Client: The target is a bacterial acylphosphatase: MIAYRIKVTGRVQGVFFRASTKEKAEDLGIKGLVRNESDGSVLIEAEGEEVLMQEFIEWCQEGPLMARVDHIEKEKIPAQHFESFRVTY

The starting minibinder is: QFFYDDGDSEEGFKLAKEYGKKFKKIKTLKQAIKLMEPARKKHPNIYRAIAAKLLKKKDKLSFVDDKFEKKLKEALR

The predicted pose of the binder on its target:
Amino acid sequence: MIAYRIKVTGRVQGVFFRASTKEKAEDLGIKGLVRNESDGSVLIEAEGEEVLMQEFIEWCQEGPLMARVDHIEKEKIPAQHFESFRVTY
Amino acid sequence: QFFYDDGDSEEGFKLAKEYGKKFKKIKTLKQAIKLMEPARKKHPNIYRAIAAKLLKKKDKLSFVDDKFEKKLKEALR
């Protein structure tokens, strides 16, 4: 079990990023949250099995079709024990 | 119980996903044109998104020659 906080920057709001992230996380059994930030970025906190987390992070570097991901920052965090993956505000 | 970015547009999300799946399968110029030409008038936002993604990946995609690259850049103007 590994957990990350991920900040995604670029043209990433208003492009179905949050909905796409939730769908991808659910496909991989990843728990956590995703939200838009006031600086135009998308913030993700995610936890799951290490191999599946690597696949999830690789997806975040590309994002959904309508997104332009310019950069991601990731920081390992303690497990938060999320019960689901949620879009938050 | 889920909120979509663009004002609860489930049809917009579904459409973007369908194009996204087809985009991931593009390996040739013919496939790129087949996907992009119908979208140019019908879904201009998707057309531009595909062009931007192809330009970002041009060095990894052998089918993006100089002529096609120019067309993709024109799509983004």
């Amino acid at each position: 079990m590994i957990a990350y906080r991920i900040k995604v920057t670029g043209r990433v709001q208003g492009v179905f990023f949050r909905a796409s992230t939730k769908e991808k996380a659910e496909d991989l059994g990843i728990k956590g949250l995703v939200r838009n930030e006031s600086d135009g970025s998308v913030l993700i906190e995610a936890e799951g099995e290490e191999v599946l987390m690597q696949e999830f992070i690789e997806w975040c570097q590309e994002g959904p079709l309508m997104a332009r991901v310019d950069h991601i920052e990731k920081e390992k965090i303690p497990a938060q024990h999320f019960e689901s993956f949620r879009v938050t505000y | 119980q889920f909120f979509y970015d663009d004002g609860d547009s489930e049809e917009g999300f579904k459409l973007a996903k369908e194009y996204g799946k087809k985009f991931k399968k593009i390996k040739t110029l013919k496939q790129a044109i087949k996907l992009m030409e119908p979208a140019r008038k019908k879904h201009p936002n998707i057309y531009r998104a595909i062009a931007a993604k192809l330009l970002k990946k041009k060095d990894k995609l052998s089918f993006v020659d100089d002529k096609f690259e120019k067309k993709l850049k024109e799509a983004l103007r």

Consultant: Every structure and every verdict on binding here comes from computation, not from measurement.

Client: What does D5Q/A16W/K53H do to the binder?

Consultant: It is far less likely to bind, by the model, and has no reliable pose. Originally, D5 pairs with target R18 and hydrogen-bonds to the backbone of target F16 and F17, A16 touches target F16, and K53 pairs with target E62. Losing charges while adding bulk may be too much.

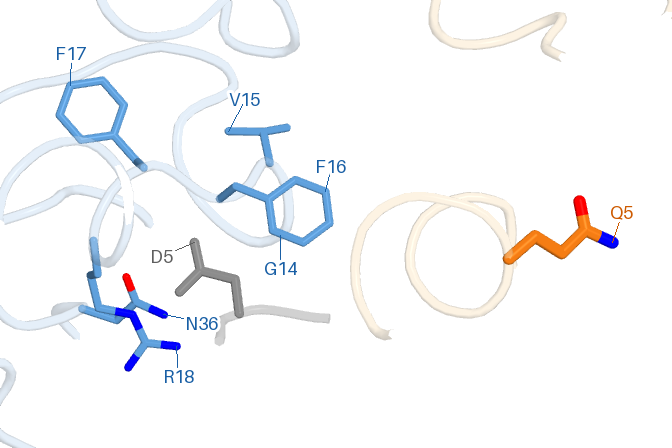
D5Q on the earlier pose near target F16, F17 and R18, with the old side chain gray, the new orange and target residues blue. Here and below, any dashes link polar atoms that lie close in one sampled model; the description keeps to bonds found in a majority of the models.

Client: And A16P/I50M/K53P?

Consultant: The modelled interaction gets much weaker, with no dependable placement. Prolines probably disrupt helices 1 and 3, and one removes the lysine that hydrogen-bonds to the backbone of target E62, P64 and A67. The effect of replacing I50, beside target L65, cannot be separated out.

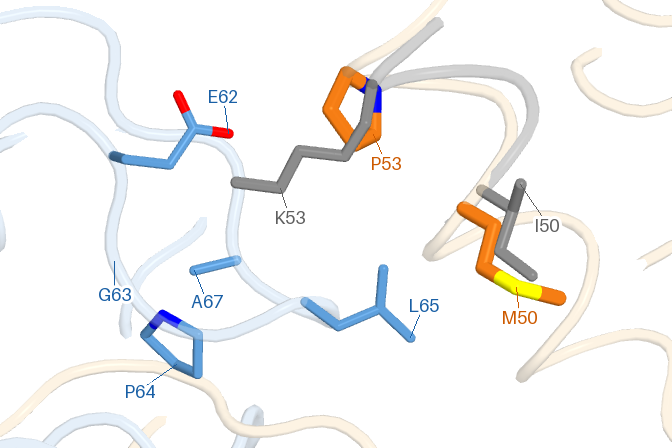
K53P and I50M on the earlier pose, near target E62, P64, L65 and A67.

Client: How about F3L/Y19D/A49M?

Consultant: Binding becomes far less likely, by the model, and the pose is uncertain. In the starting design, F3 rests against target Y89, Y19 grazes target L65, and A49 sits against target L65 and M66. A charge or a longer side chain may suit that greasy patch poorly.

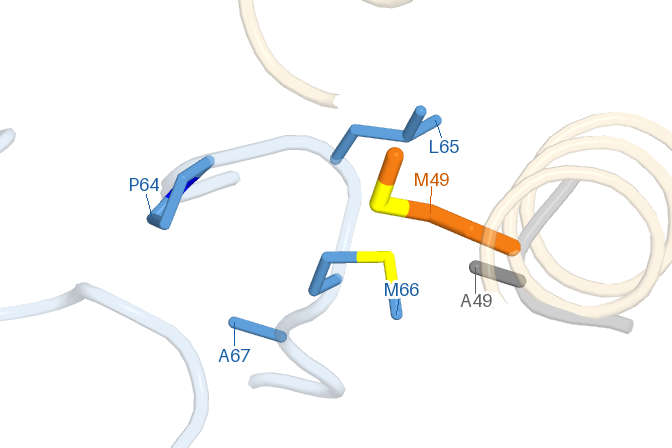
A49M on the earlier pose, near target L65 and M66.

Client: What about D5E/S9T/K56Q?

Consultant: The modelled interaction gets stronger, and this becomes the working design. The longer E5 keeps the salt bridge to target R18 but gives up the backbone hydrogen bonds. T9 only brushes target F16, as serine did, and Q56 loses lysine's bond to the backbone of target V69. These contacts don't explain the gain.

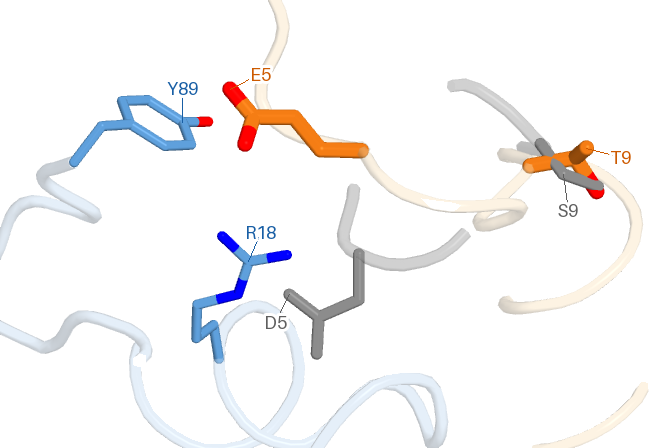
D5E and S9T near target R18 and Y89, with the old binder laid onto the new pose.

Client: From there, E5Q/D8S/K17L?

Consultant: This mutant is less likely to bind, by the model. Neutral Q5 lets go of target R18, and S8 leaves target F16. L17, on helix 1, still touches target E23 but cannot form lysine's salt bridge. The lost charge pairs are a plausible cause.

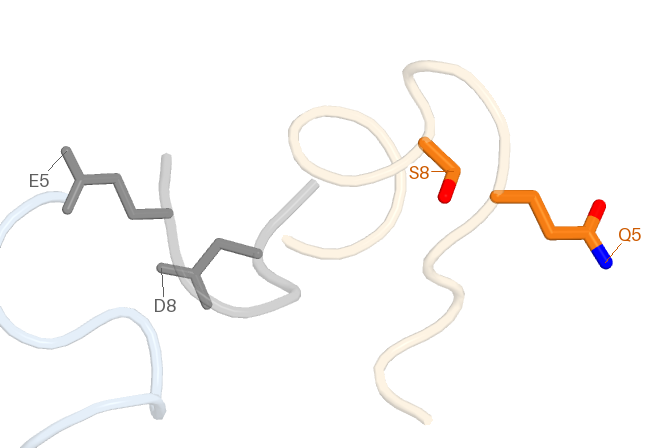
E5Q and D8S, with the old binder laid onto the new pose and no target residue close enough to draw.

Client: What happens with F3Y/D8E/N45D?

Consultant: Binding is more likely, by the model, so the working design takes all three swaps. The loop's E8 keeps its contact with target F16, adds target G14 and hydrogen-bonds to the backbone of target V15 and F16. Its extra reach may let the carboxylate meet exposed backbone amides. D45 settles against target M66 and Q56 bonds to target V69, although position 3 loses its backbone bond to target Y89.

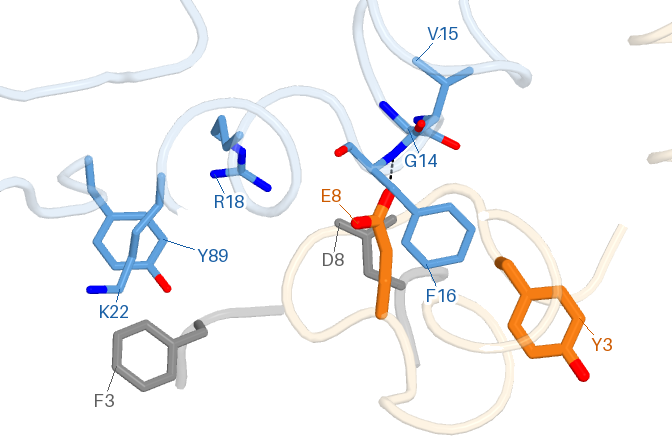
D8E and F3Y with target G14, V15, F16 and Y89.

Client: Does Y3M/E5Y/A49I change things?

Consultant: The modelled interaction weakens. Y5 lies against target R18 and V87, where E5 had only skimmed target G14, and M3 brushes target A19. I49 keeps alanine's partners, but K53 loses its salt bridge and backbone bond to target E62, perhaps because the added bulk shifts helix 3.

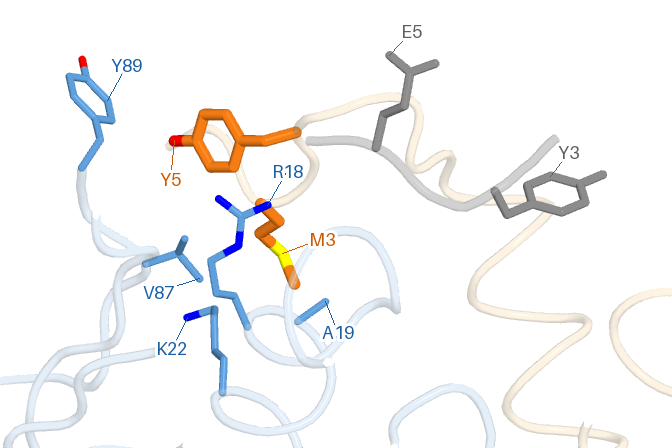
E5Y and Y3M near target R18, A19 and V87, with the old binder laid onto the new pose.

Client: And F13M/A16V/K17Q, all on helix 1?

Consultant: By the model, the mutant is much less likely to bind. M13 still meets target F16, A19 and S20, and V16 adds target M66, but Q17 trades the salt bridge with target E23 for a hydrogen bond. Q56 also releases target V69. Flexible methionine may fit less snugly than a flat ring, though the contacts hardly explain so large a drop.

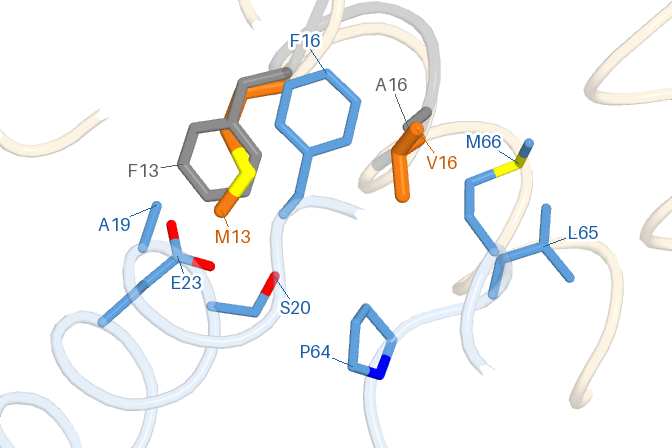
F13M and A16V with target F16, A19, S20 and M66.

Client: What comes of F13Y/A49F/K57A?

Consultant: A far weaker modelled interaction, without a trustworthy pose. Tyrosine adds a hydroxyl to the ring lying against target F16, A19 and S20, F49 may crowd target L65 and M66, and A57 cannot keep lysine's salt bridge to target E62. Which matters most is unclear.

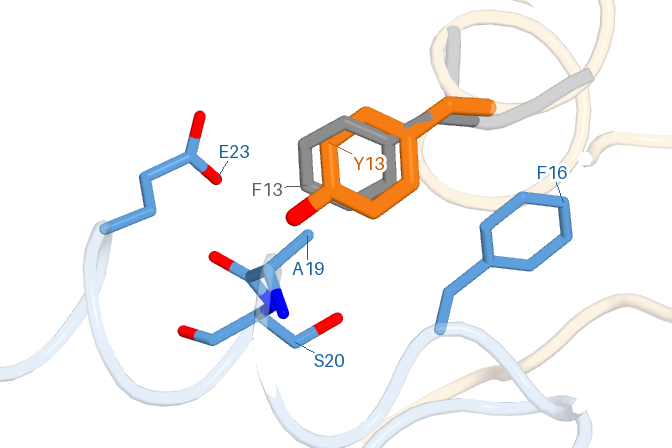
F13Y on the earlier pose, near target F16, A19 and S20.

Client: How does Y3F/E8P/Y47F fare?

Consultant: Its chance of binding falls sharply, by the model. Positions 3 and 47 have no lasting target contact before or after, which points toward position 8. Proline still touches target F16 but cannot reproduce glutamate's bonds to the backbone of target V15 and F16. K53 also loses its salt bridge to target E62.

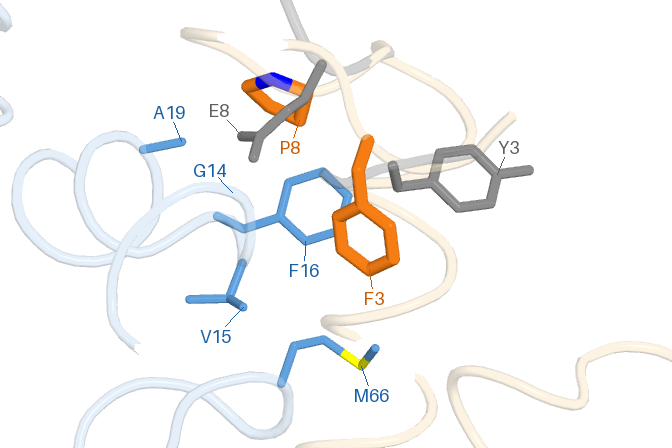
E8P and Y3F with target G14, V15 and F16.

Client: And Y3F/E5D/L29V?

Consultant: The modelled interaction is about the same, so the working design stays. F3 gains contact with target K22 and V87, while D5 pairs with target R18 and hydrogen-bonds to target N36 and the G14 backbone. Position 29, on helix 2, stays off the interface. Added contacts evidently need not improve a prediction.

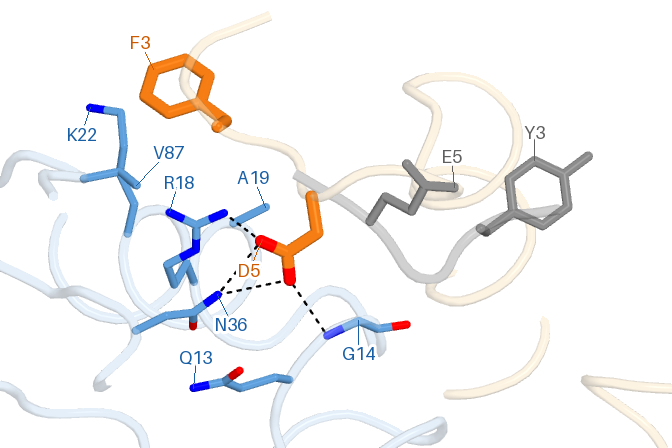
E5D and Y3F with target G14, R18, K22, N36 and V87.

Client: What about D6N/F13A/I46F?

Consultant: This one is far less likely to bind, by the model. A13 retains target F16 but cannot reach target A19 or S20, probably leaving a gap. N6 makes only glancing contacts. F46 presses against target M66 while D45 loses it, and K53 and Q56 drop their bonds to target P64 and V69, respectively.

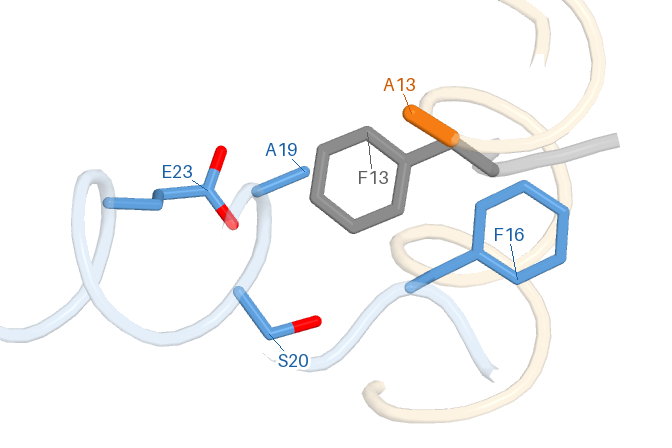
F13A with target F16, A19 and S20.

Client: And K17I/Y19F/Q56I?

Consultant: The modelled interaction gets much weaker. Isoleucine can supply neither K17's salt bridge to target E23 nor Q56's hydrogen bond to the target V69 backbone, and K53 loses its salt bridge too. F19 grazes target L65 just as tyrosine did, so the lost polar links are the likelier cause.

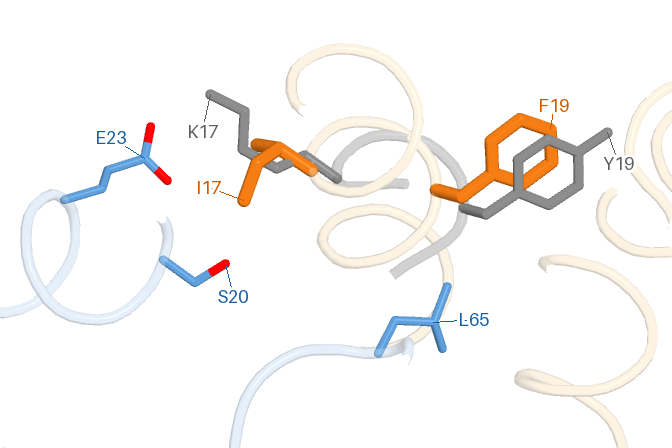
K17I and Y19F with target S20, E23 and L65.

Client: What does F2H/Y4F/A52S do?

Consultant: It strengthens the modelled interaction and becomes the working design. Y4 had no stable contact, whereas F4 nestles against target F16 and A19, a nonpolar surface that may prefer a ring without a hydroxyl. H2 stays clear of the target, and S52 skims target R11 and R68. Y3 also gains target V87 and A16 gains target M66, so the credit cannot go to one swap.

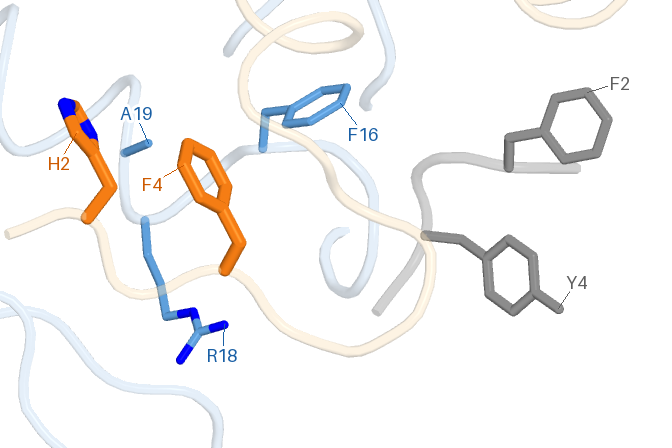
Y4F and F2H near target F16, R18 and A19, with the old binder laid onto the new pose.

Client: How about E5D/E8R/F13H?

Consultant: Binding is much less likely, by the model. D5 keeps the salt bridge to target R18 but lacks the bonds E5 now makes to target G14 and N36. R8 reverses a charge, bonding to the backbone of target G14 instead of V15 and F16. The more polar H13 loses target A19 and S20. Since E5D was tolerated earlier, the other swaps look more suspect.

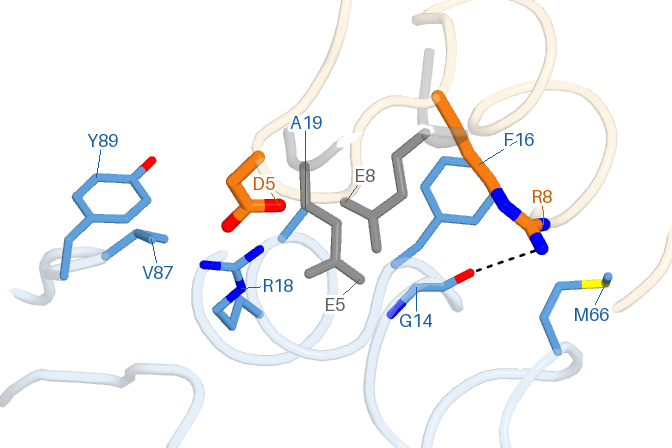
E5D and E8R with target G14, F16, R18 and Y89.

Client: And I50M/K53Q/K57E, on helix 3?

Consultant: The modelled interaction weakens greatly. Both lysines paired with target E62. Now Q53 only bonds to the backbone of target L65 and A67, and E57 makes no lasting contact, possibly repelled by that acid. M50 keeps isoleucine's contact with target L65, so charge seems the larger issue.

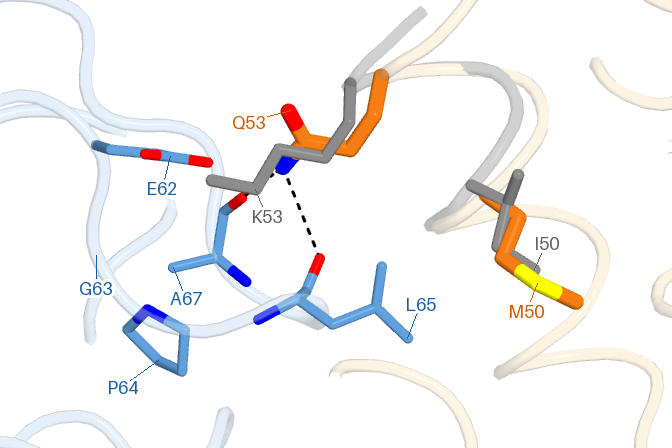
K53Q and I50M with target E62, P64, L65 and A67.

Client: What happens with G20F/I46F/A49I?

Consultant: The model makes it far less likely to bind. All three larger side chains touch target L65, and F46 and I49 keep target M66. Yet I50 loses target L65, A16 loses target M66, and K53 loses its backbone bond to target E62. The extra bulk seems to displace neighbours that already fitted.

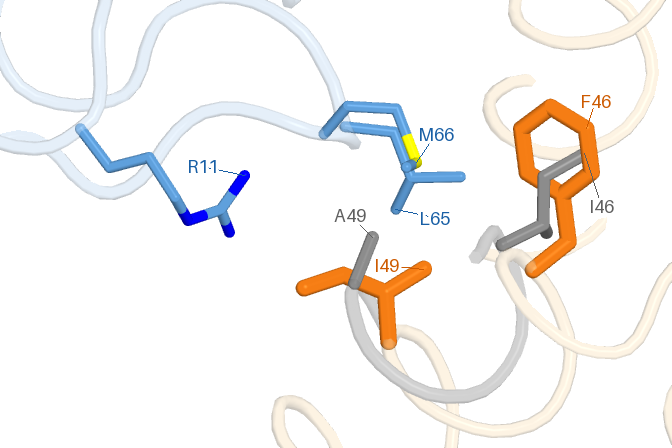
A49I and I46F with target L65 and M66.

Client: And Y3F/F13N/A16F?

Consultant: Here the modelled interaction is much weaker. Small, polar N13 retains only target F16, while the new ring at binder position 16 keeps target M66 but loses target F16. F3 leaves target V87, and K53's salt bridge goes. A ring at 16 apparently does not replace the one at 13.

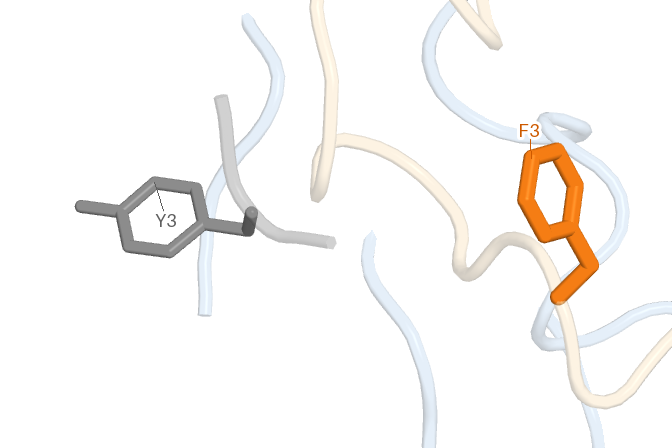
Y3F, with the old binder laid onto the new pose and no target residue close enough to draw.

Client: What about Y3F/E5D/K57S?

Consultant: Binding is about as likely as before, by the model, and the working design stands. F3 keeps target V87, D5 reproduces glutamate's links to target G14, R18 and N36, and H2 picks up target E23. S57 gives up the salt bridge to target E62, which may be dispensable while K53 remains.

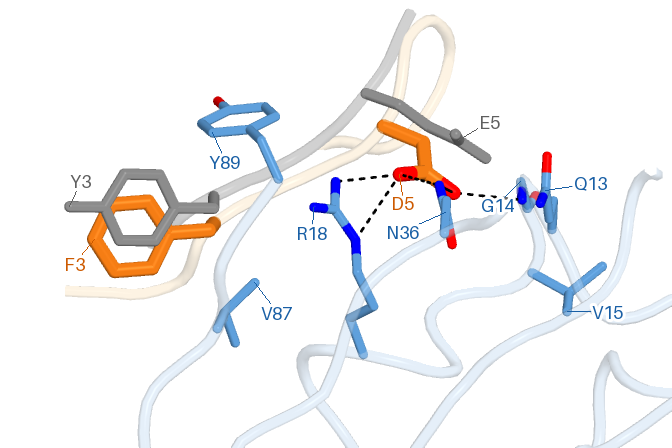
E5D and Y3F with target G14, R18, N36 and V87.

Client: Which design is best overall?

Consultant: The one combining D5E/S9T/K56Q, F3Y/D8E/N45D and F2H/Y4F/A52S. By the model, it is far more likely to bind than the start, with a confidently predicted interface.

Its sequence is: QHYFEDGETEEGFKLAKEYGKKFKKIKTLKQAIKLMEPARKKHPDIYRAIASKLLQKKDKLSFVDDKFEKKLKEALR

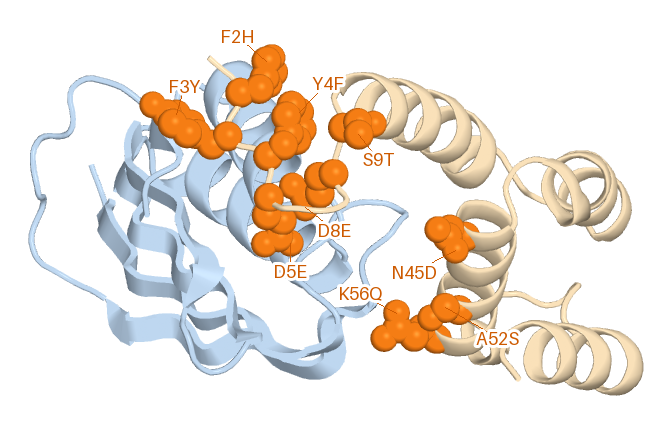
The final complex, with the target pale blue, the binder pale orange and side chains that differ from the start as orange spheres.

Client: So what does this target want from a binder?

Consultant: Swaps came in groups, so each preference is an inference. In the binder's opening loop, the predictions favor an acid at 5, glutamate or aspartate, facing target R18, and glutamate at 8 for the backbone of target V15 and F16. They favor phenylalanines at 4 and 13 against target F16 and A19, while position 3 accepts tyrosine or phenylalanine.

Around target L65 and M66, they favor small alanines at binder positions 16 and 49, with F23, I46 and I50 supplying nonpolar contact. Binder K17 should face target E23, K53 should engage target E62 and the nearby backbone, and Q56 offers a hydrogen bond to target V69.

The predictions argue against crowding the target's L65 and M66 patch, putting proline at contact positions, replacing binder F13, or removing the charge at binder positions 5, 8, 17 or 53.